# Fitting a minibinder to the helices and strand of a DNA-binding protein

The site on this DNA-binding protein posed a mixed chemical problem. Its helices placed aliphatic side chains right beside lysines and glutamates, while a neighbouring strand and loops exposed backbone groups able to form hydrogen bonds. A binder covering such a surface has to displace water from the nonpolar parts without stranding the polar ones.

Target sequence: MHKPDLADLVYGKIEGLQGSTKKLANEITDLVFDKIVETLKSGQEVAIAGFGVFKVKDRKARTARNPKTGAPVQVPASKVPKFRPAKPFKEAVK

The starting design, a helical minibinder of 91 residues: GMEDLLKEVEREIDDALADPDVSSNTVILIAIQLGLIAVFMGRSREVEQLGVNAPIAAVRFDKNGGSKKDLLRSLKKIAKEAIRIVKPENQ

Predicted starting complex, target first:
């Protein structure tokens, strides 16, 4: 399933409601993902009730090993996006 | 249930109204969340229409700008009306 398929599902749910168009469904779908990314970039979390929490985790700088040579490699500090599912989500996929 | 999720979103709206530094992205995501609950969990055309009005307002706000607090006040009205409709005594 890709983002255009998601927008089609959104349109299928809202079609026939006043003010609803396929263009609106596409715009809603884009807003969801774009605003999650933008909010995380600003250092804030995104909590969606019943679904989960998107957040950013800081990764410390470390020394790792080159998997081919075994030689030490310096890995700089970084930021990693993370998703923590809510309990209903975790139970639903078991 | 749906009433509990709508009340949680109403609390998020109130928190955002009290926050002088709330971001436009946060307000837009609240609007989208309200719409998702009301449209996808709604059991009537009335609740679904209320729900879709939230993301319509969010799209317009994102494109045209405007007052974050005015949008939040509009979202609060939608949330309160949706809660009223879905209460067991009104089903």
């Amino acid at each position: 399933m890709h983002k255009p398929d998601l927008a089609d599902l959104v349109y299928g749910k809202i079609e026939g409601l006043q003010g609803s168009t396929k263009k609106l469904a596409n715009e809603i779908t884009d807003l969801v993902f774009d605003k999650i990314v933008e909010t995380l970039k600003s250092g804030q979390e995104v909590a969606i009730a019943g679904f989960g929490v998107f957040k950013v985790k800081d990764r410390k700088a470390r020394t790792a090993r080159n998997p081919k040579t075994g030689a030490p490699v310096q890995v700089p500090a970084s930021k990693v996006p993370k998703f923590r599912p809510a309990k209903p989500f975790k139970e639903a996929v078991k | 249930g749906m009433e509990d999720l709508l009340k949680e979103v109403e609390r998020e709206i109130d928190d955002a109204l009290a926050d002088p530094d709330v971001s436009s992205n946060t307000v837009i995501l609240i609007a989208i969340q309200l719409g998702l609950i009301a449209v996808f969990m709604g059991r009537s055309r009335e609740v679904e229409q209320l729900g879709v009005n939230a993301p319509i307002a969010a799209v317009r706000f994102d494109k045209n700008g405007g007052s974050k607090k005015d949008l939040l006040r509009s979202l609060k009205k939608i949330a309160k009306e949706a809660i009223r409709i879905v209460k067991p005594e009104n089903q």

All structures and binding outcomes described here were predicted by computation, and none came from an experiment. Each step made one mutation in the binder and compared the result with the parent sequence, meaning the best design up to that point.

## Step 1: I32L

I32L, in binder helix 2, ranked higher than the starting design. Isoleucine had rested against target Val32, and leucine kept that contact while also reaching target Leu31. Next door, binder Gln33 gained a hydrogen bond to the backbone of target Ala47.

The two side chains are isomers, so the benefit probably came from shape. Leucine branches one carbon farther from the backbone, which may have suited this nonpolar patch, and it is generally more at home in a helix. The mutation was carried forward.

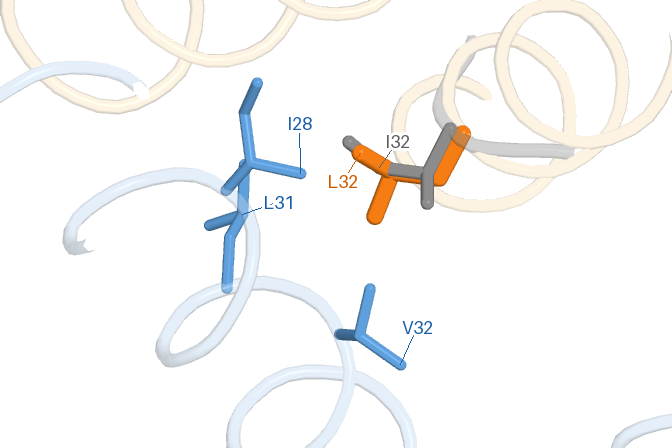
I32L beside target Ile28, Leu31 and Val32, with the old side chain gray, the new one orange and target residues blue. Here and below, any dashes link polar atoms that lie close in one sampled model; the discussion ignores those that don't recur across predictions.

## Step 2: K63R

K63R, in helix 3, left the ranking about where it was. Lysine had formed a salt bridge with target Glu27 while lying near the like charge of target Lys23. Arginine kept the bridge without that close approach, but the tidier electrostatics brought no evident advantage, and Lys63 stayed.

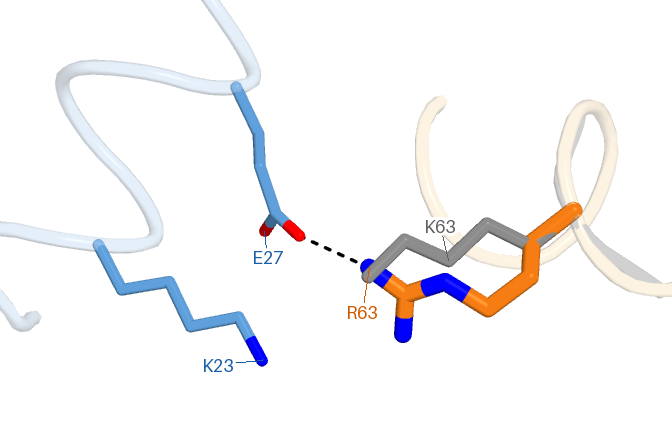
K63R with target Lys23 and Glu27.

## Step 3: E48K

The charge reversal E48K, in helix 3, ranked higher and became the parent sequence. Glutamate had made a salt bridge with target Lys13 and leaned on target Leu17, whereas lysine kept only the Leu17 contact. Elsewhere, binder Val39 picked up target Ile14, and binder Arg45 moved its hydrogen bond from the backbone of target Glu15 to that of Gly16.

Exposed salt bridges often contribute little, because water already solvates both partners well. Small adjustments along the target loop may have outweighed the lost pair, although the contacts did not establish the cause.

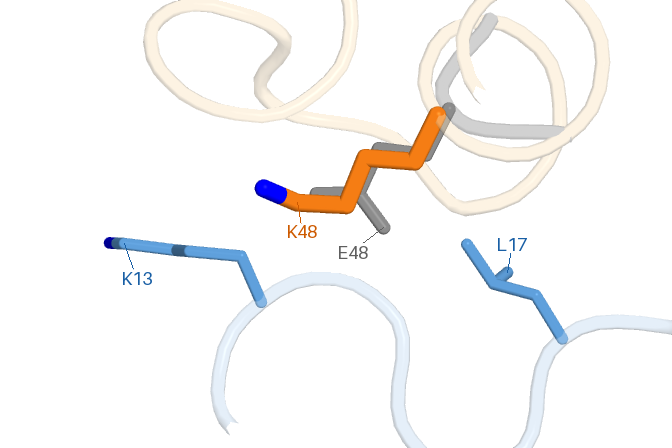
E48K next to target Lys13 and Leu17.

## Step 4: N25L

With N25L, early in helix 2, the design ranked far lower, and the mutation was dropped. Asparagine had hydrogen bonded to target Lys35 and Glu38. Leucine lay against both, and against target Thr39, but its side chain could form no hydrogen bonds. Contacts around the target strand disappeared too: binder Glu8 lost target Ala49, binder Leu29 lost target Val46, and binder Gln33 lost target Ile48.

A likely reading is that leucine covered charged groups without compensating them, and that the asparagine had helped to position the binder against the strand.

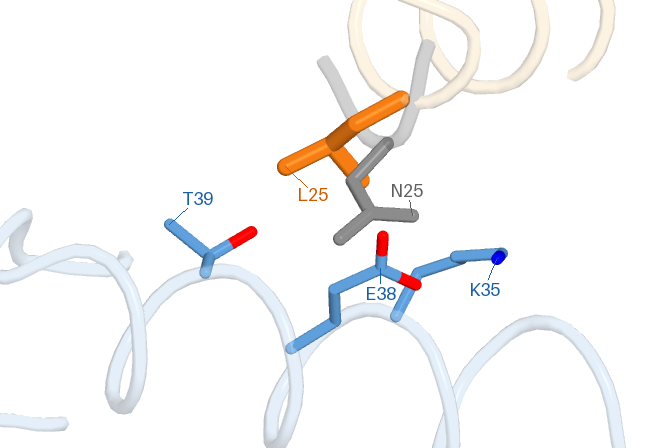
N25L among target Lys35, Glu38 and Thr39.

## Step 5: I56L

I56L ranked level with the parent sequence and was not kept. From helix 3, isoleucine had touched target Gly19 and Leu24. Leucine retained only Leu24, and binder Gln49 lost its contact with target Leu17. The same isomer swap had helped at position 32, so its value apparently depended on local geometry.

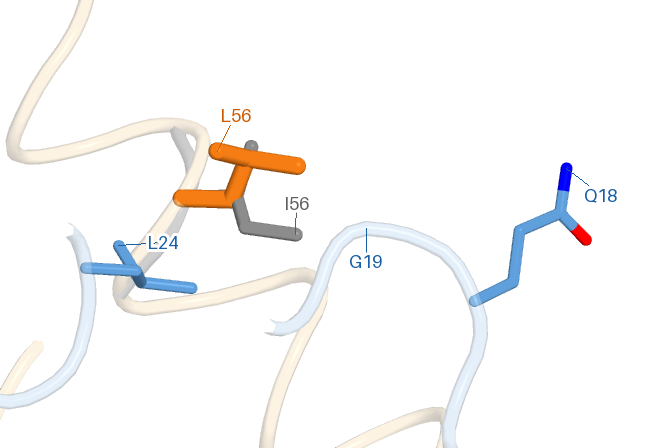
I56L near target Gln18, Gly19 and Leu24.

## Step 6: E12M

E12M, in helix 1, moved the design higher and joined Leu32 and Lys48 in the parent sequence. Glutamate had only grazed target Ala47, while methionine settled over both Ala47 and Ala49. New hydrogen bonds ran from binder Glu8 to the backbone of target Gly50 and from binder Ser23 to target Gln44. Binder Leu32 also reached target Ile28.

Alanines offer a low, nonpolar surface with no side-chain partner for a carboxylate. A flexible hydrophobic residue plausibly covered them at a smaller desolvation cost and let the surrounding interface close up.

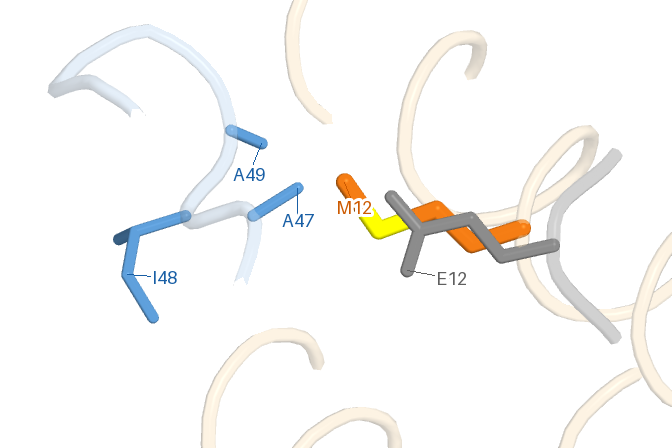
E12M alongside target Ala47, Ile48 and Ala49.

## Step 7: V52S

V52S, in helix 3, made no real difference to the ranking. Valine had contacted target Ile14 and Leu17, but the smaller, polar serine merely brushed Leu17. Binder Leu32 also lost target Ile28, and binder Ile56 lost target Gly19. The contacts did not explain why these losses were tolerated. Val52 was retained.

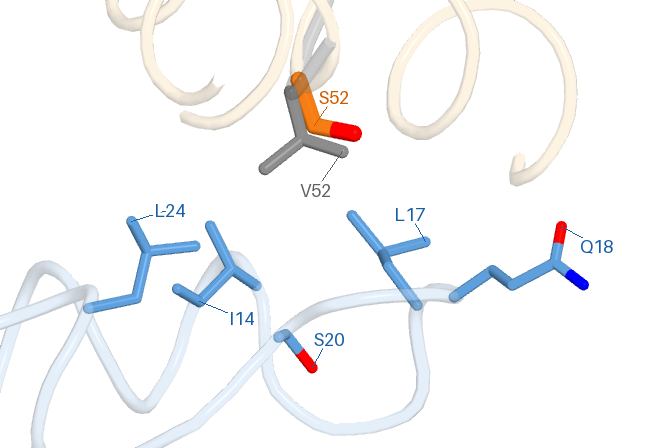
V52S with target Ile14, Leu17, Gln18, Ser20 and Leu24.

## Step 8: V39I

The V39I variant ranked about the same and was set aside. Both side chains reached from helix 2 to target Lys13 and Ile14, so the extra carbon found no new partner. Binder Lys48 came near the like charge of target Lys13, and binder Gln49 slipped off target Leu17, with no apparent net cost.

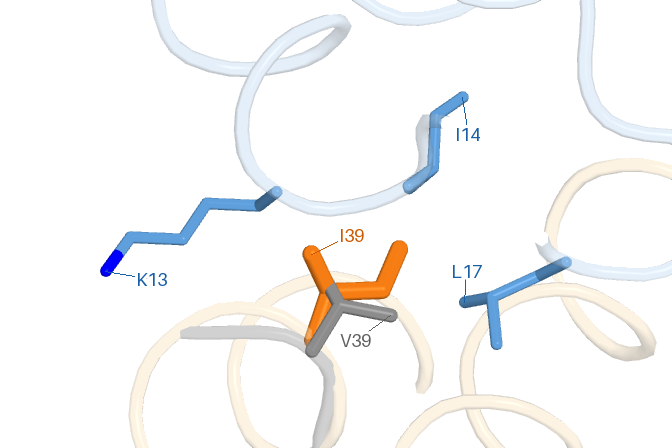
V39I facing target Lys13, Ile14 and Leu17.

## Step 9: P55L

P55L neither raised nor lowered the ranking appreciably. Proline and leucine both met target Ile28. Binder Ile28 gained target Leu31 and binder Val59 gained target Leu24, while binder Leu32 and Gln49 lost target Ile28 and Leu17, respectively. Replacing a proline within helix 3 might have been expected to help, but the packing seemed only to be redistributed. Pro55 remained.

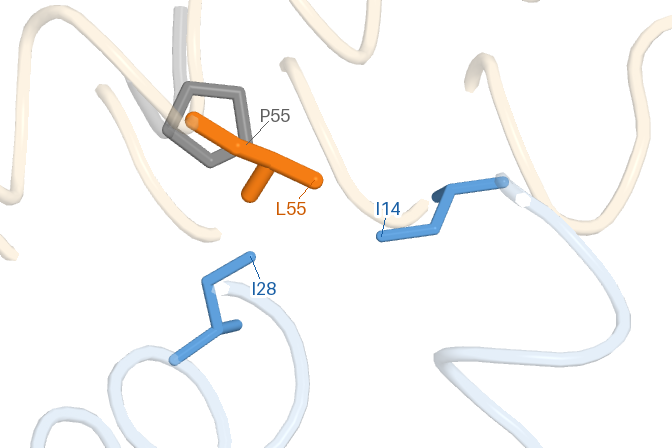
P55L beside target Ile14 and Ile28.

## Step 10: A79V

A79V, in helix 4, ranked on a par with the parent sequence and was not adopted. Neither residue made lasting contact with the target, so the added hydrophobic bulk had no direct partner there. Binder Gln49 again lost target Leu17, a contact that seemed easy to give up.

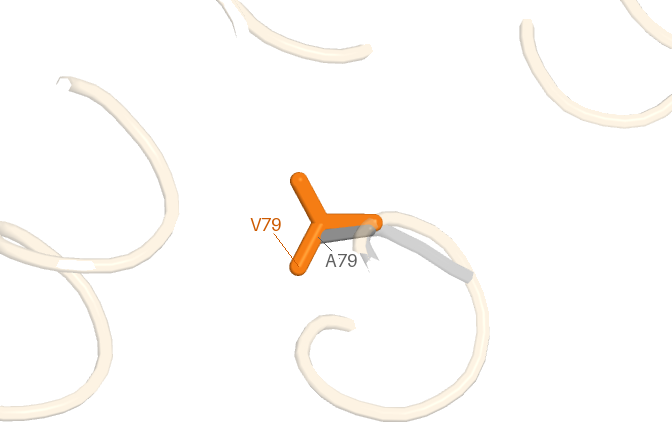
A79V, with no target residue near enough to be drawn.

## Step 11: K63R

Tried again on the updated parent sequence, K63R once more ranked about the same. This time arginine held no persistent target contact, giving up both the salt bridge to target Glu27 and the proximity to target Lys23. The lost attraction and lost repulsion may have cancelled, or both may have been weak. Lysine stayed.

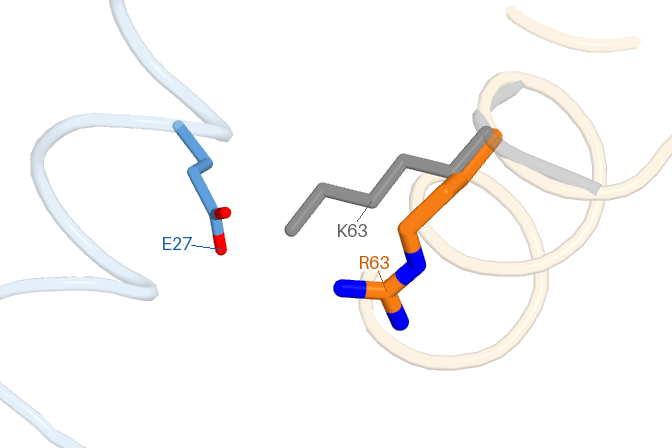
K63R and target Glu27.

## Step 12: V52L

V52L produced an essentially unchanged ranking and was not carried forward. Leucine touched target Ile14 and Leu17 as valine had, and binder Ile56 lost target Gly19. Together with the serine variant, this suggested that position 52 was fairly indifferent to size and polarity despite its nonpolar neighbours.

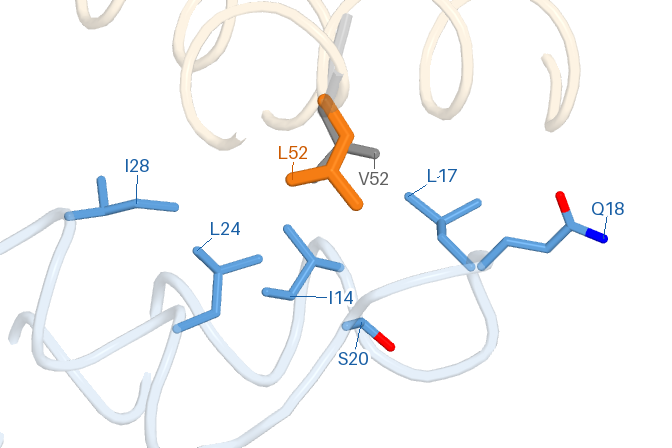
V52L amid target residues including Ile14, Leu17, Leu24 and Ile28.

## Step 13: K48Q

K48Q ranked alongside the parent sequence, which kept its lysine. Neutral glutamine lay against target Leu17 just as lysine had. This put step 3 in perspective: a positive charge was apparently unnecessary, and the earlier gain more likely came from removing the glutamate.

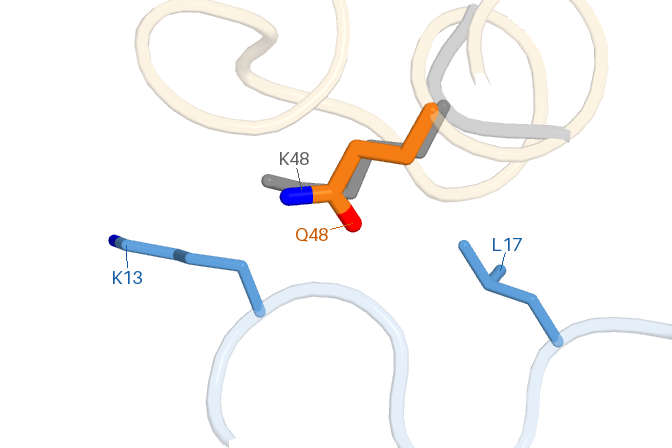
K48Q near target Lys13 and Leu17.

## Step 14: L29I

The ranking held steady with L29I, in helix 2. Leucine had spanned Lys35 and Ile36 on the target helix and Val46 on its strand. Isoleucine lost Ile36 but still bridged helix and strand, which may have been enough. The parent sequence kept Leu29.

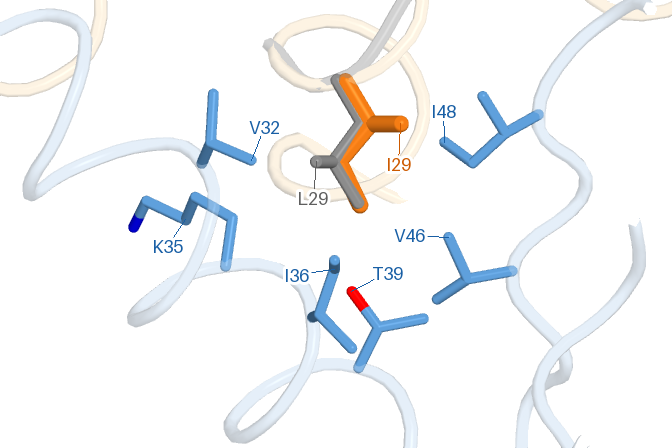
L29I with nearby target residues, including Lys35, Ile36 and Val46.

## Step 15: K63H

K63H also ranked about even and was left out. The shorter, mostly neutral histidine made only glancing contact with target Glu27 and had no close approach to target Lys23. As with the arginine variants, the salt bridge at this position appeared to add little to predicted binding.

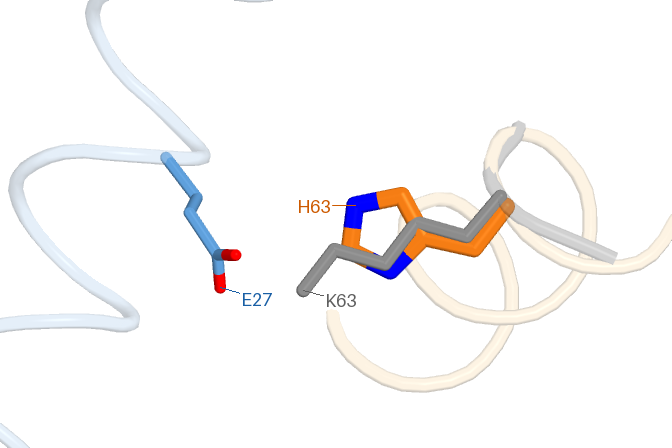
K63H next to target Glu27.

## Step 16: M12Y

M12Y roughly matched the parent sequence in rank, so methionine remained. Tyrosine covered the same target residues, Ala47 and Ala49. Since an aromatic ring and a flexible thioether did equally well, the patch probably rewarded coverage by a sizeable uncharged side chain more than any exact shape.

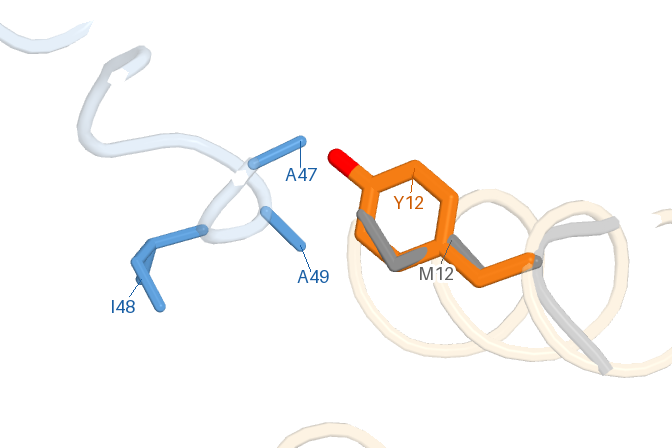
M12Y beside target Ala47, Ile48 and Ala49.

## Step 17: L29M

L29M brought no clear shift in rank and was not retained. Methionine preserved leucine's contacts with target Lys35, Ile36 and Val46. Binder Ile28 gained target Leu31, while binder Leu32 lost target Ile28. This groove seemed to accept similarly sized hydrophobic residues regardless of branching.

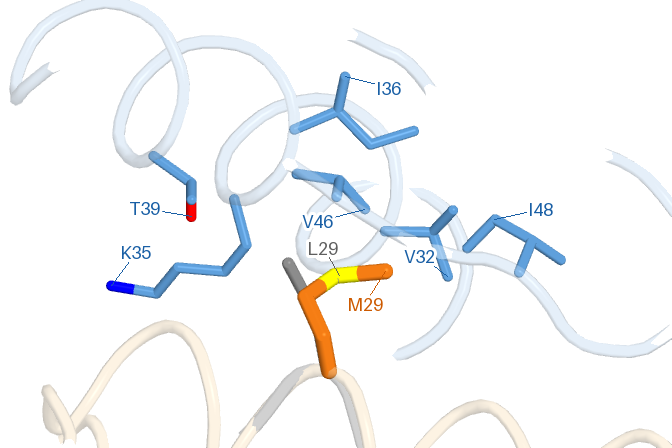
L29M among target Val32, Lys35, Ile36, Thr39, Val46 and Ile48.

## The resulting design: E12M, I32L and E48K

The best design overall was the parent sequence established in step 6. It ranked far higher than the start, and its interface was predicted with confidence.

Final sequence: GMEDLLKEVERMIDDALADPDVSSNTVILIALQLGLIAVFMGRSREVKQLGVNAPIAAVRFDKNGGSKKDLLRSLKKIAKEAIRIVKPENQ

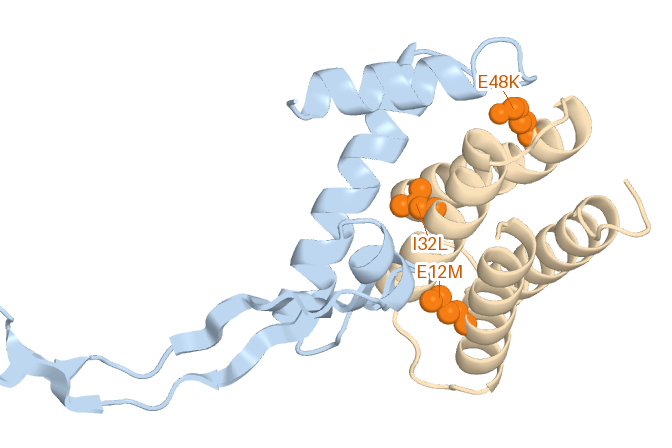
The final complex, with the target pale blue, the binder pale orange and the side chains that differ from the start as orange spheres.

## What this target wanted from a binder

The predictions favored a hydrophobic centre on binder helix 2. Leucine was preferred to isoleucine at position 32, against target Ile28, Leu31 and Val32, while leucine, isoleucine or methionine served at position 29, between the target's helix and strand. On helix 1, they favored methionine or tyrosine at position 12 to cover target Ala47 and Ala49.

Polar contacts framed this centre. The best supported was binder Asn25, hydrogen bonded to target Lys35 and Glu38. In the model, binder Glu8, Gln33, Arg45 and Gln49 also bonded to the target backbone, although none was mutated to test its importance. At binder position 48, lysine and glutamine did comparably well against target Leu17.

The choices to avoid, according to the predictions, were leucine in place of binder Asn25 above all, along with glutamate at positions 12 and 48. Binder positions 39, 52, 55, 56, 63 and 79 tolerated the substitutions tried, but none of those improved predicted binding.